# Substitutions in a nanobody against an archaeal HEPN domain protein

The surface this nanobody covered was a mostly helical face of a HEPN domain-containing protein from the TACK group, where hydrophobic side chains lay among glutamates and lysines. Every structure and effect on binding described here came from computation, not experiment.

Target sequence: MIDPYRRGWALRYLREAKAELEAARKMPYMAPSLILEAIRKARNAIYYSLGEPAFIENVVRENIEKPQAGNDPILKCLVEIEEMLQQLAQLEEVNEEKAMKQADSLIQLASEIVEAVIGEKVEE

Starting nanobody: QVQLVESGGGLVQAGGSLRLSCAASGSIRVLTDMGWYRQAPGKERELVAAINPLGRAKYADSVKGRFTISRDNAKNTVYLQMNSLKPEDTAVYYCNFEELRFGSSSGEPDEYWGKGTPVTVSS

Backbone model:
Amino acid sequence: MIDPYRRGWALRYLREAKAELEAARKMPYMAPSLILEAIRKARNAIYYSLGEPAFIENVVRENIEKPQAGNDPILKCLVEIEEMLQQLAQLEEVNEEKAMKQADSLIQLASEIVEAVIGEKVEE
Amino acid sequence: QVQLVESGGGLVQAGGSLRLSCAASGSIRVLTDMGWYRQAPGKERELVAAINPLGRAKYADSVKGRFTISRDNAKNTVYLQMNSLKPEDTAVYYCNFEELRFGSSSGEPDEYWGKGTPVTVSS
């Protein structure tokens, strides 16, 4: 069973990520910043669901620096999310429709991971 | 460079079954949505089924309960099991892979499409 503190933060990050993406849909001039933050919070939800965030971040960093032929699909997803965040932060102009679609997909995926780990459906 | 190779189409009687396969040649990211679309003559291409990296599927209403999408991540392959086929299912079926990433300005998201495999369901 996940520690209640980490469970609480994981659920909070998912809720905030969803809310920020909805805000981005309503406020186009703020959308690039809100989308980036939504993706970061979805990633953070996954971190908190899996363990201590600093420890999980170190595991991801090590796998980026020294890639392994591992079969852990969640770790590979986290590595790819970090690559997406780096790419998005470096872009001067963002295709908002693509970014919204991809952020929505990532938040849905993060919800599924958190639900699987905590053993219950994520609510609003 | 990724190429998608579809197989499993053909002619089948109404009520029959077919299994479509689509394999990617080359490396694809784990964060990849896979799916099947179809296009009947004179109609727009429509989504049939999609499956995310964790295996969660979604279906068009017209195929729910009859079609099943699945994926094999080790083989970079997506499948479509089509049961209880109807003449209305006659179309060219296309597989689609969409990698979730932000790249340079050279095309994003990176989508890959198969060339299509014809399915004909006779009455």

Residues are numbered sequentially along each chain, not by an antibody scheme. At the start, the binder's CDR1 sat against target E80, CDR2 against target E112, and CDR3 around target Q102.

## Round 1: R29→I

Binder R29, in CDR1, formed salt bridges with target E80 and E83, lay against E80 and hydrogen-bonded to its backbone. In this model, R29→I appeared to leave the binder worse at binding than the starting design, and it was dropped.

Isoleucine still rested on target E80 but made none of the polar contacts. A positive charge probably suited this acidic patch better than a hydrocarbon did.

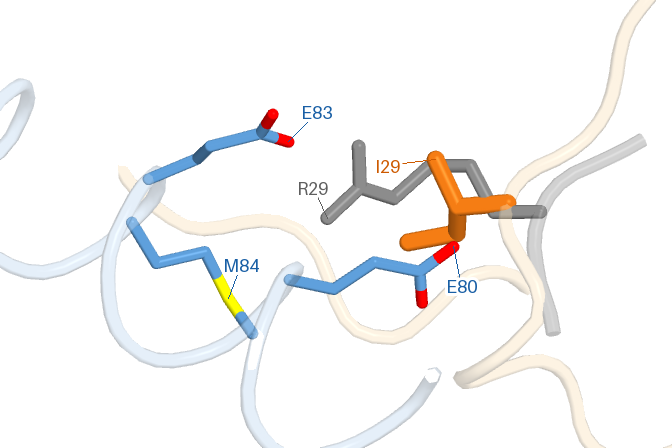
Binder R29→I, with the old side chain in gray, the new one in orange, and target E80, E83 and M84 in blue. These views use one predicted model apiece and draw its polar contacts as dashes; only those that persist from model to model count as bonds in the text.

## Round 2: L31→Q

Binder L31, also in CDR1, nestled against target C77 and E80, with its backbone hydrogen-bonded to E80. With L31→Q, the complex was predicted to form far less readily, so leucine stayed.

The variant could not be placed reliably on the target. Glutamine is close to leucine in size, which suggests that the trouble was a polar amide in a spot suited to hydrophobic packing.

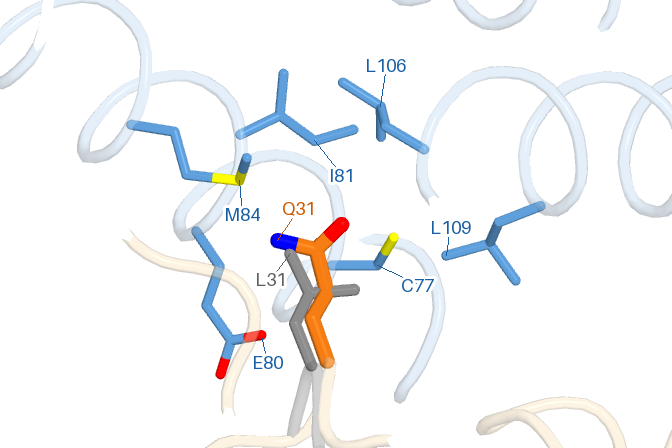
Binder L31→Q, shown with target C77, E80, I81, M84, L106 and L109.

## Round 3: G103→R

Binder G103, in CDR3, only grazed target Q87 and L91. The computed outcome of G103→R for engagement of the target was essentially no change, and it was not kept.

Arginine merely brushed target L91. The position seemed peripheral enough to accommodate a long, charged side chain without putting it to use.

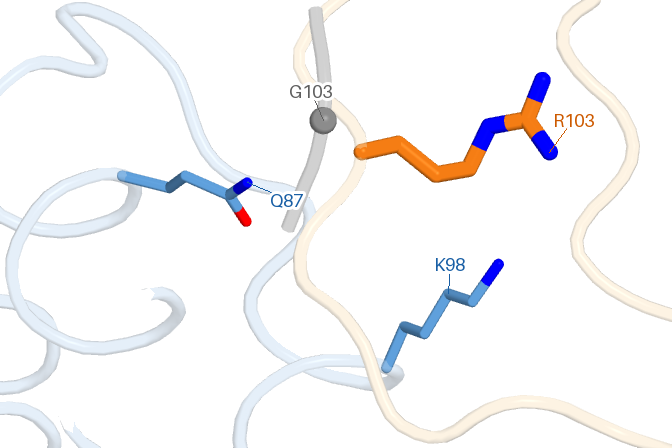
Binder G103→R, shown with target Q87 and K98.

## Round 4: L54→F

Binder L54, in CDR2, lay against target L109, E112 and I113. For the L54→F variant, the predicted affinity held about steady, and the starting design remained the best so far.

The ring contacted target I74, L109 and I113. Elsewhere, binder D33 gained a hydrogen bond to target S105, and binder L100 met target Q102. These additions brought no clear benefit, perhaps because leucine already covered the hydrophobic patch adequately.

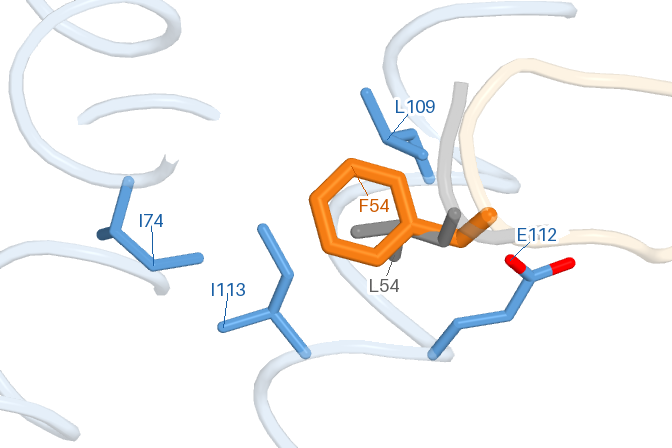
Binder L54→F, shown with target I74, L109, E112 and I113.

## Round 5: D33→G, L100→G, R101→E and P109→A

In CDR1, binder D33 lightly touched target S105. In CDR3, binder L100 leaned on that same serine, the backbone of R101 hydrogen-bonded to target Q102, and P109 had no lasting contact. With D33→G, L100→G, R101→E and P109→A together, modelled affinity decreased sharply, and the set was discarded.

No dependable bound arrangement emerged. Removing the leucine side chain, loosening the loops with glycines and reversing a charge could each have contributed, but their effects could not be separated.

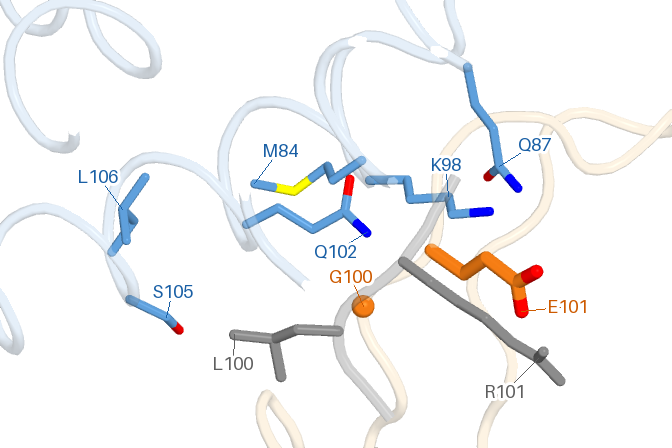
Binder L100→G and R101→E, shown with target M84, Q87, K98, Q102, S105 and L106.

## Round 6: L31→Y

L31→Y put an aromatic ring in place of the binder leucine that contacted target C77 and E80. In the model, it appeared to leave the binder far worse at binding, and it was rejected.

As with glutamine, the complex was too uncertain to read contacts from. Tyrosine adds both bulk and a hydroxyl, so the two results pointed to a snug, nonpolar site.

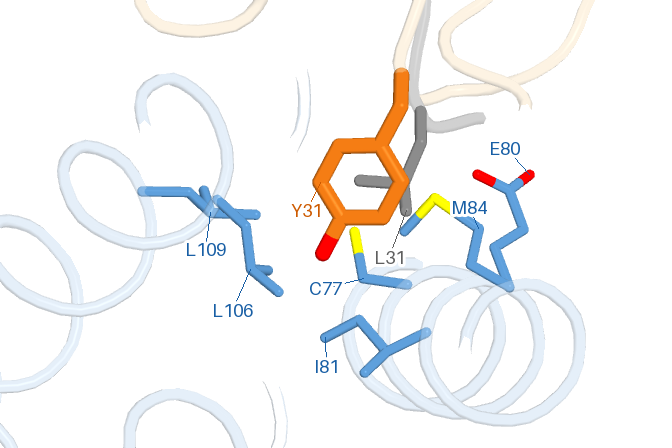
Binder L31→Y, shown with target C77, E80, I81, M84, L106 and L109.

## Round 7: R101→K

Binder R101 held target Q102 through a backbone hydrogen bond. After R101→K, the complex was expected to form about as readily as before, and arginine was retained.

Lysine made the same bond. That likely explained the result, since the contact used the main chain and the positive charge was conserved.

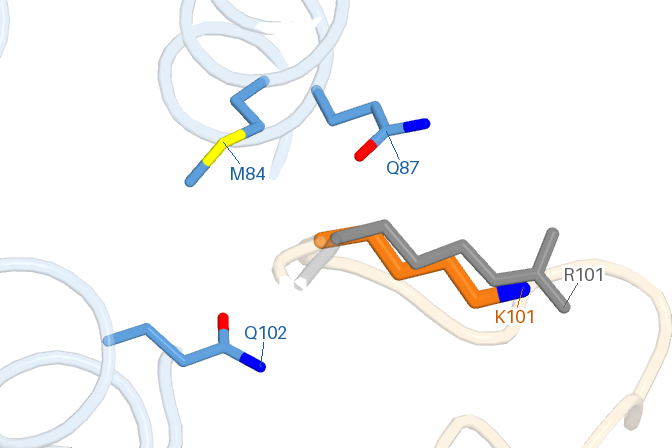
Binder R101→K, shown with target M84, Q87 and Q102.

## Round 8: L54→P

L54→P replaced the CDR2 leucine that rested on target L109, E112 and I113. The predicted outcome for target engagement was no real change, leaving the best design so far as it was.

Proline kept only the contact with target L109, and binder R29 lost its salt bridge to target E80. With both phenylalanine and proline tolerated, the exact shape at binder position 54 seemed to matter little.

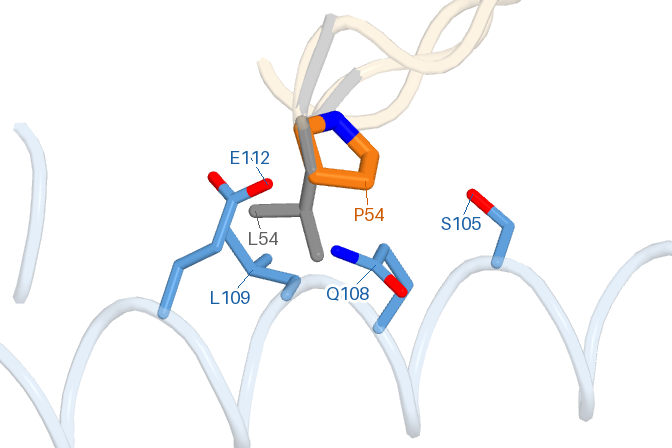
Binder L54→P, with the old binder laid onto the new pose and target S105, Q108, L109 and E112 drawn.

## Round 9: V30→F

Binder V30, in CDR1, touched target K76 and made a backbone hydrogen bond to target E80. For the V30→F variant, the computed affinity improved, making it the best design so far.

Phenylalanine preserved those contacts and extended to target P73 and C77. The larger ring probably helped by covering helix surface beyond valine's reach while leaving the backbone bond intact.

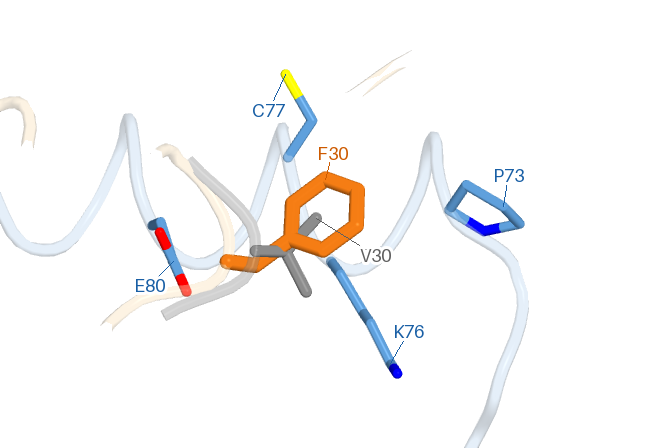
Binder V30→F, shown with target P73, K76, C77 and E80.

## Round 10: N52→T

Binder N52, in CDR2, hydrogen-bonded to target E112. With N52→T added to the F30 design, predicted affinity for the target increased, and the substitution was carried forward.

Threonine kept that bond. Around it, binder D33 gained a hydrogen bond to target S105, binder L54 reached target C77, and binder R56 added a backbone hydrogen bond to target E112. The shorter, branched side chain may have let the neighbouring residues settle more closely.

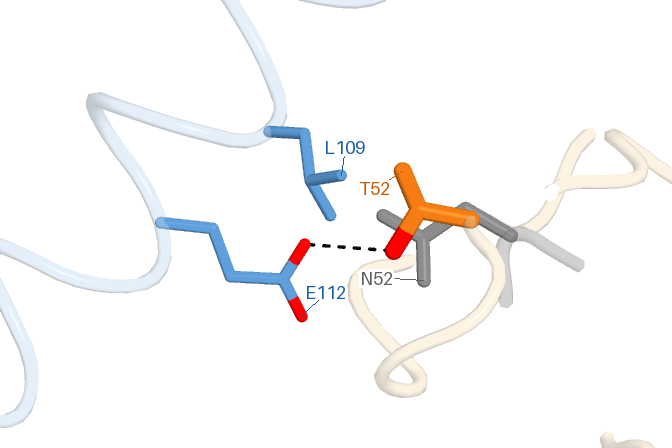
Binder N52→T, shown with target L109 and E112.

## Round 11: E98→F

Binder E98, in CDR3, lay along target K101 and formed a salt bridge with it. In this model, E98→F appeared to leave binding no better or worse than in the F30/T52 design, and it was not adopted in this round.

The ring pressed against target K101 and Q102. Packing along their methylene groups plausibly made up for the lost charge pair.

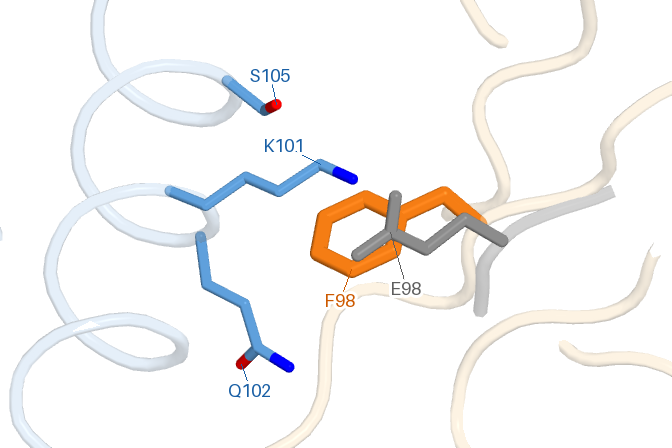
Binder E98→F, shown with target K101, Q102 and S105.

## Round 12: D33→V

In the best design so far, binder D33 hydrogen-bonded to target S105. With D33→V, the complex was predicted to form less readily, so this variant was set aside.

Valine only skimmed target S105, and binder L100 lost its packing against target M84 and L106. Valine's side chain cannot hydrogen-bond, and in this background apparently nothing compensated for those losses.

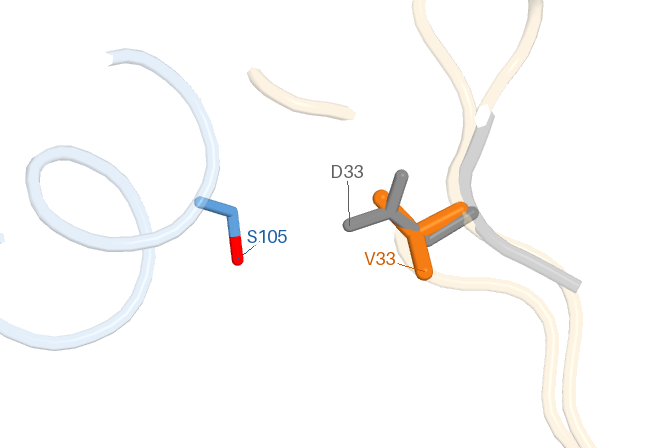
Binder D33→V, shown with target S105.

## Round 13: L31→I, G103→R, S104→R and P109→R

Binder L31 sat against target C77 and E80, with a backbone bond to the latter. In CDR3, binder G103 grazed target Q87, while S104 and P109 had no persistent partners. The modelled outcome of combining L31→I, G103→R, S104→R and P109→R was a large loss of engagement, and none was kept.

The binder shifted on the target. Its I31, R103 and R109 found no stable contacts, and R104 only brushed target Q87 and N95. Binder F30 and P53 now met target L109, but the hydrogen bonds from binder F30 to target E80 and from binder D33 to target S105 disappeared. Given the earlier results at position 31, isoleucine's different branching was a reasonable suspect, although the added arginines could also have been responsible.

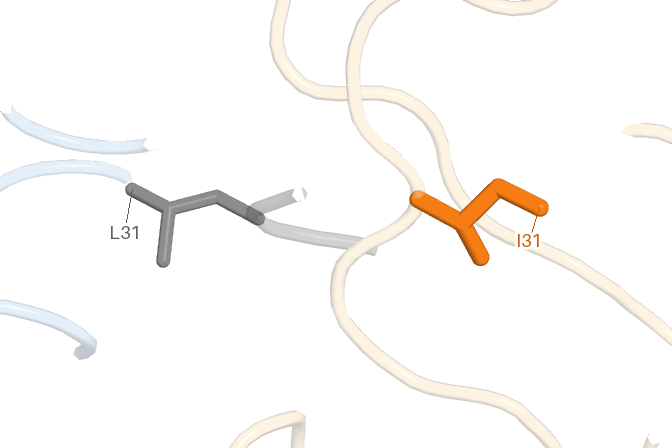
Binder L31→I, with the old binder laid onto the new pose and no target residue near enough to draw.

## Round 14: D33→V, E98→F, R101→G and S105→T

Binder D33 bonded to target S105, binder E98 paired with target K101, and the backbone of binder R101 bonded to target Q102. The binder's own S105, in CDR3, had no regular contact. With D33→V, E98→F, R101→G and S105→T together, predicted affinity increased, and all four entered the best design so far.

Binder F98 spread across target K98, K101 and Q102. Binder V33 and G101 made only glancing contacts, and T105 made no lasting one. New hydrogen bonds joined the binder's framework Y37 to target K101 and its L100 backbone to target Q102, while binder F102 gained packing against target Q87. In exchange, binder E99 lost its backbone bond to target Q102, and binder L100 and F102 left target M84 and A99, respectively.

Alone, D33→V had hurt and E98→F had been neutral. Glycine may have allowed CDR3 to rearrange, but no single substitution could be credited.

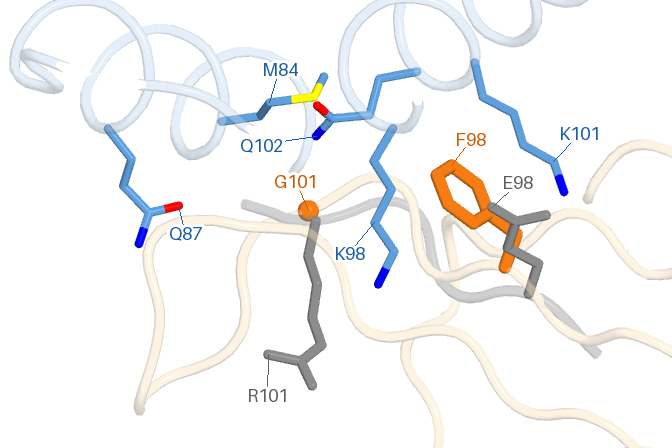
Binder E98→F and R101→G, shown with target M84, Q87, K98, K101 and Q102.

## Round 15: E108→L

Binder E108, in CDR3, hydrogen-bonded to target N95 and lay against both N95 and K98. In this model, E108→L appeared to leave the binder worse at binding, so glutamate stayed.

Leucine retained only the packing against target N95, and binder F98 lost touch with target K98. A carboxylate likely suited this spot because it could accept a hydrogen bond and complement the nearby lysine.

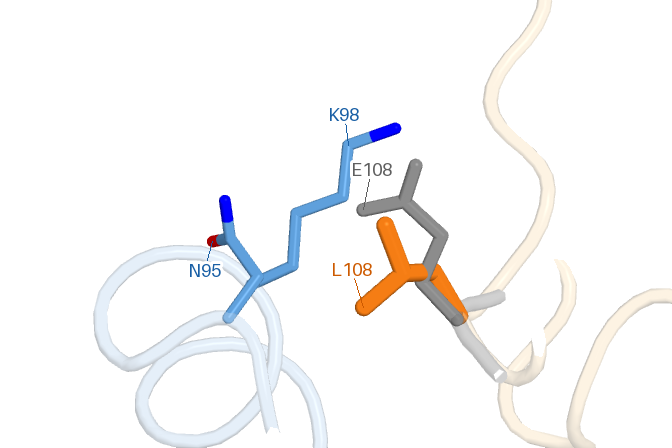
Binder E108→L, shown with target N95 and K98.

## The design with V30→F, D33→V, N52→T, E98→F, R101→G and S105→T

The best design overall came from round 14. It was predicted to bind far better than the start, with a confidently modelled interface.

Final nanobody: QVQLVESGGGLVQAGGSLRLSCAASGSIRFLTVMGWYRQAPGKERELVAAITPLGRAKYADSVKGRFTISRDNAKNTVYLQMNSLKPEDTAVYYCNFFELGFGSTSGEPDEYWGKGTPVTVSS

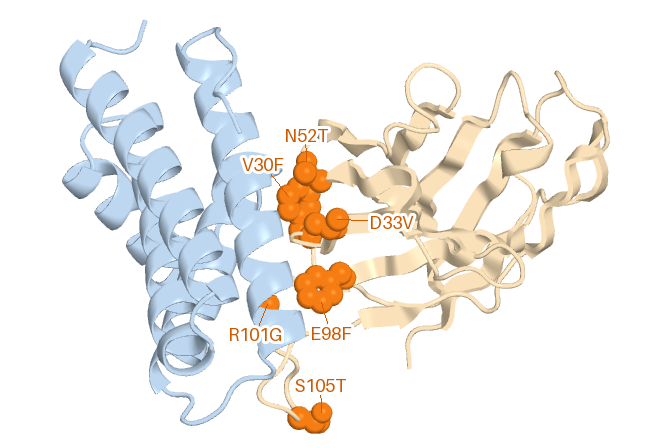
The whole final complex, with the target in pale blue, the binder in pale orange and the side chains that differ from the start as orange spheres.

## What this target wants from a binder

In CDR1, the predictions favored a positive R29 near target E80, an aromatic F30 over target P73, K76 and C77, and L31 against target C77 and I81. The backbones of binder positions 30 and 31 also held target E80. In CDR2, they favored a small, polar T52 bonded to target E112, accompanied by R56 pairing with target E115. Binder position 54 accepted nonpolar side chains of quite different shapes.

In the preferred CDR3, hydrophobic L100 covered target S105 and L106, and F102 covered target M84, Q87, L88 and L91. Acidic binder E108 and E111 faced target K98 and K101, respectively. Binder F98 was favored only as part of the set with V33, G101 and T105.

The predictions argued against replacing binder L31, swapping R29 or E108 for a hydrophobic residue, or introducing D33→V alone. They also disfavored the combinations that stripped the L100 side chain or loaded CDR3 with arginines, although those individual effects remained unresolved.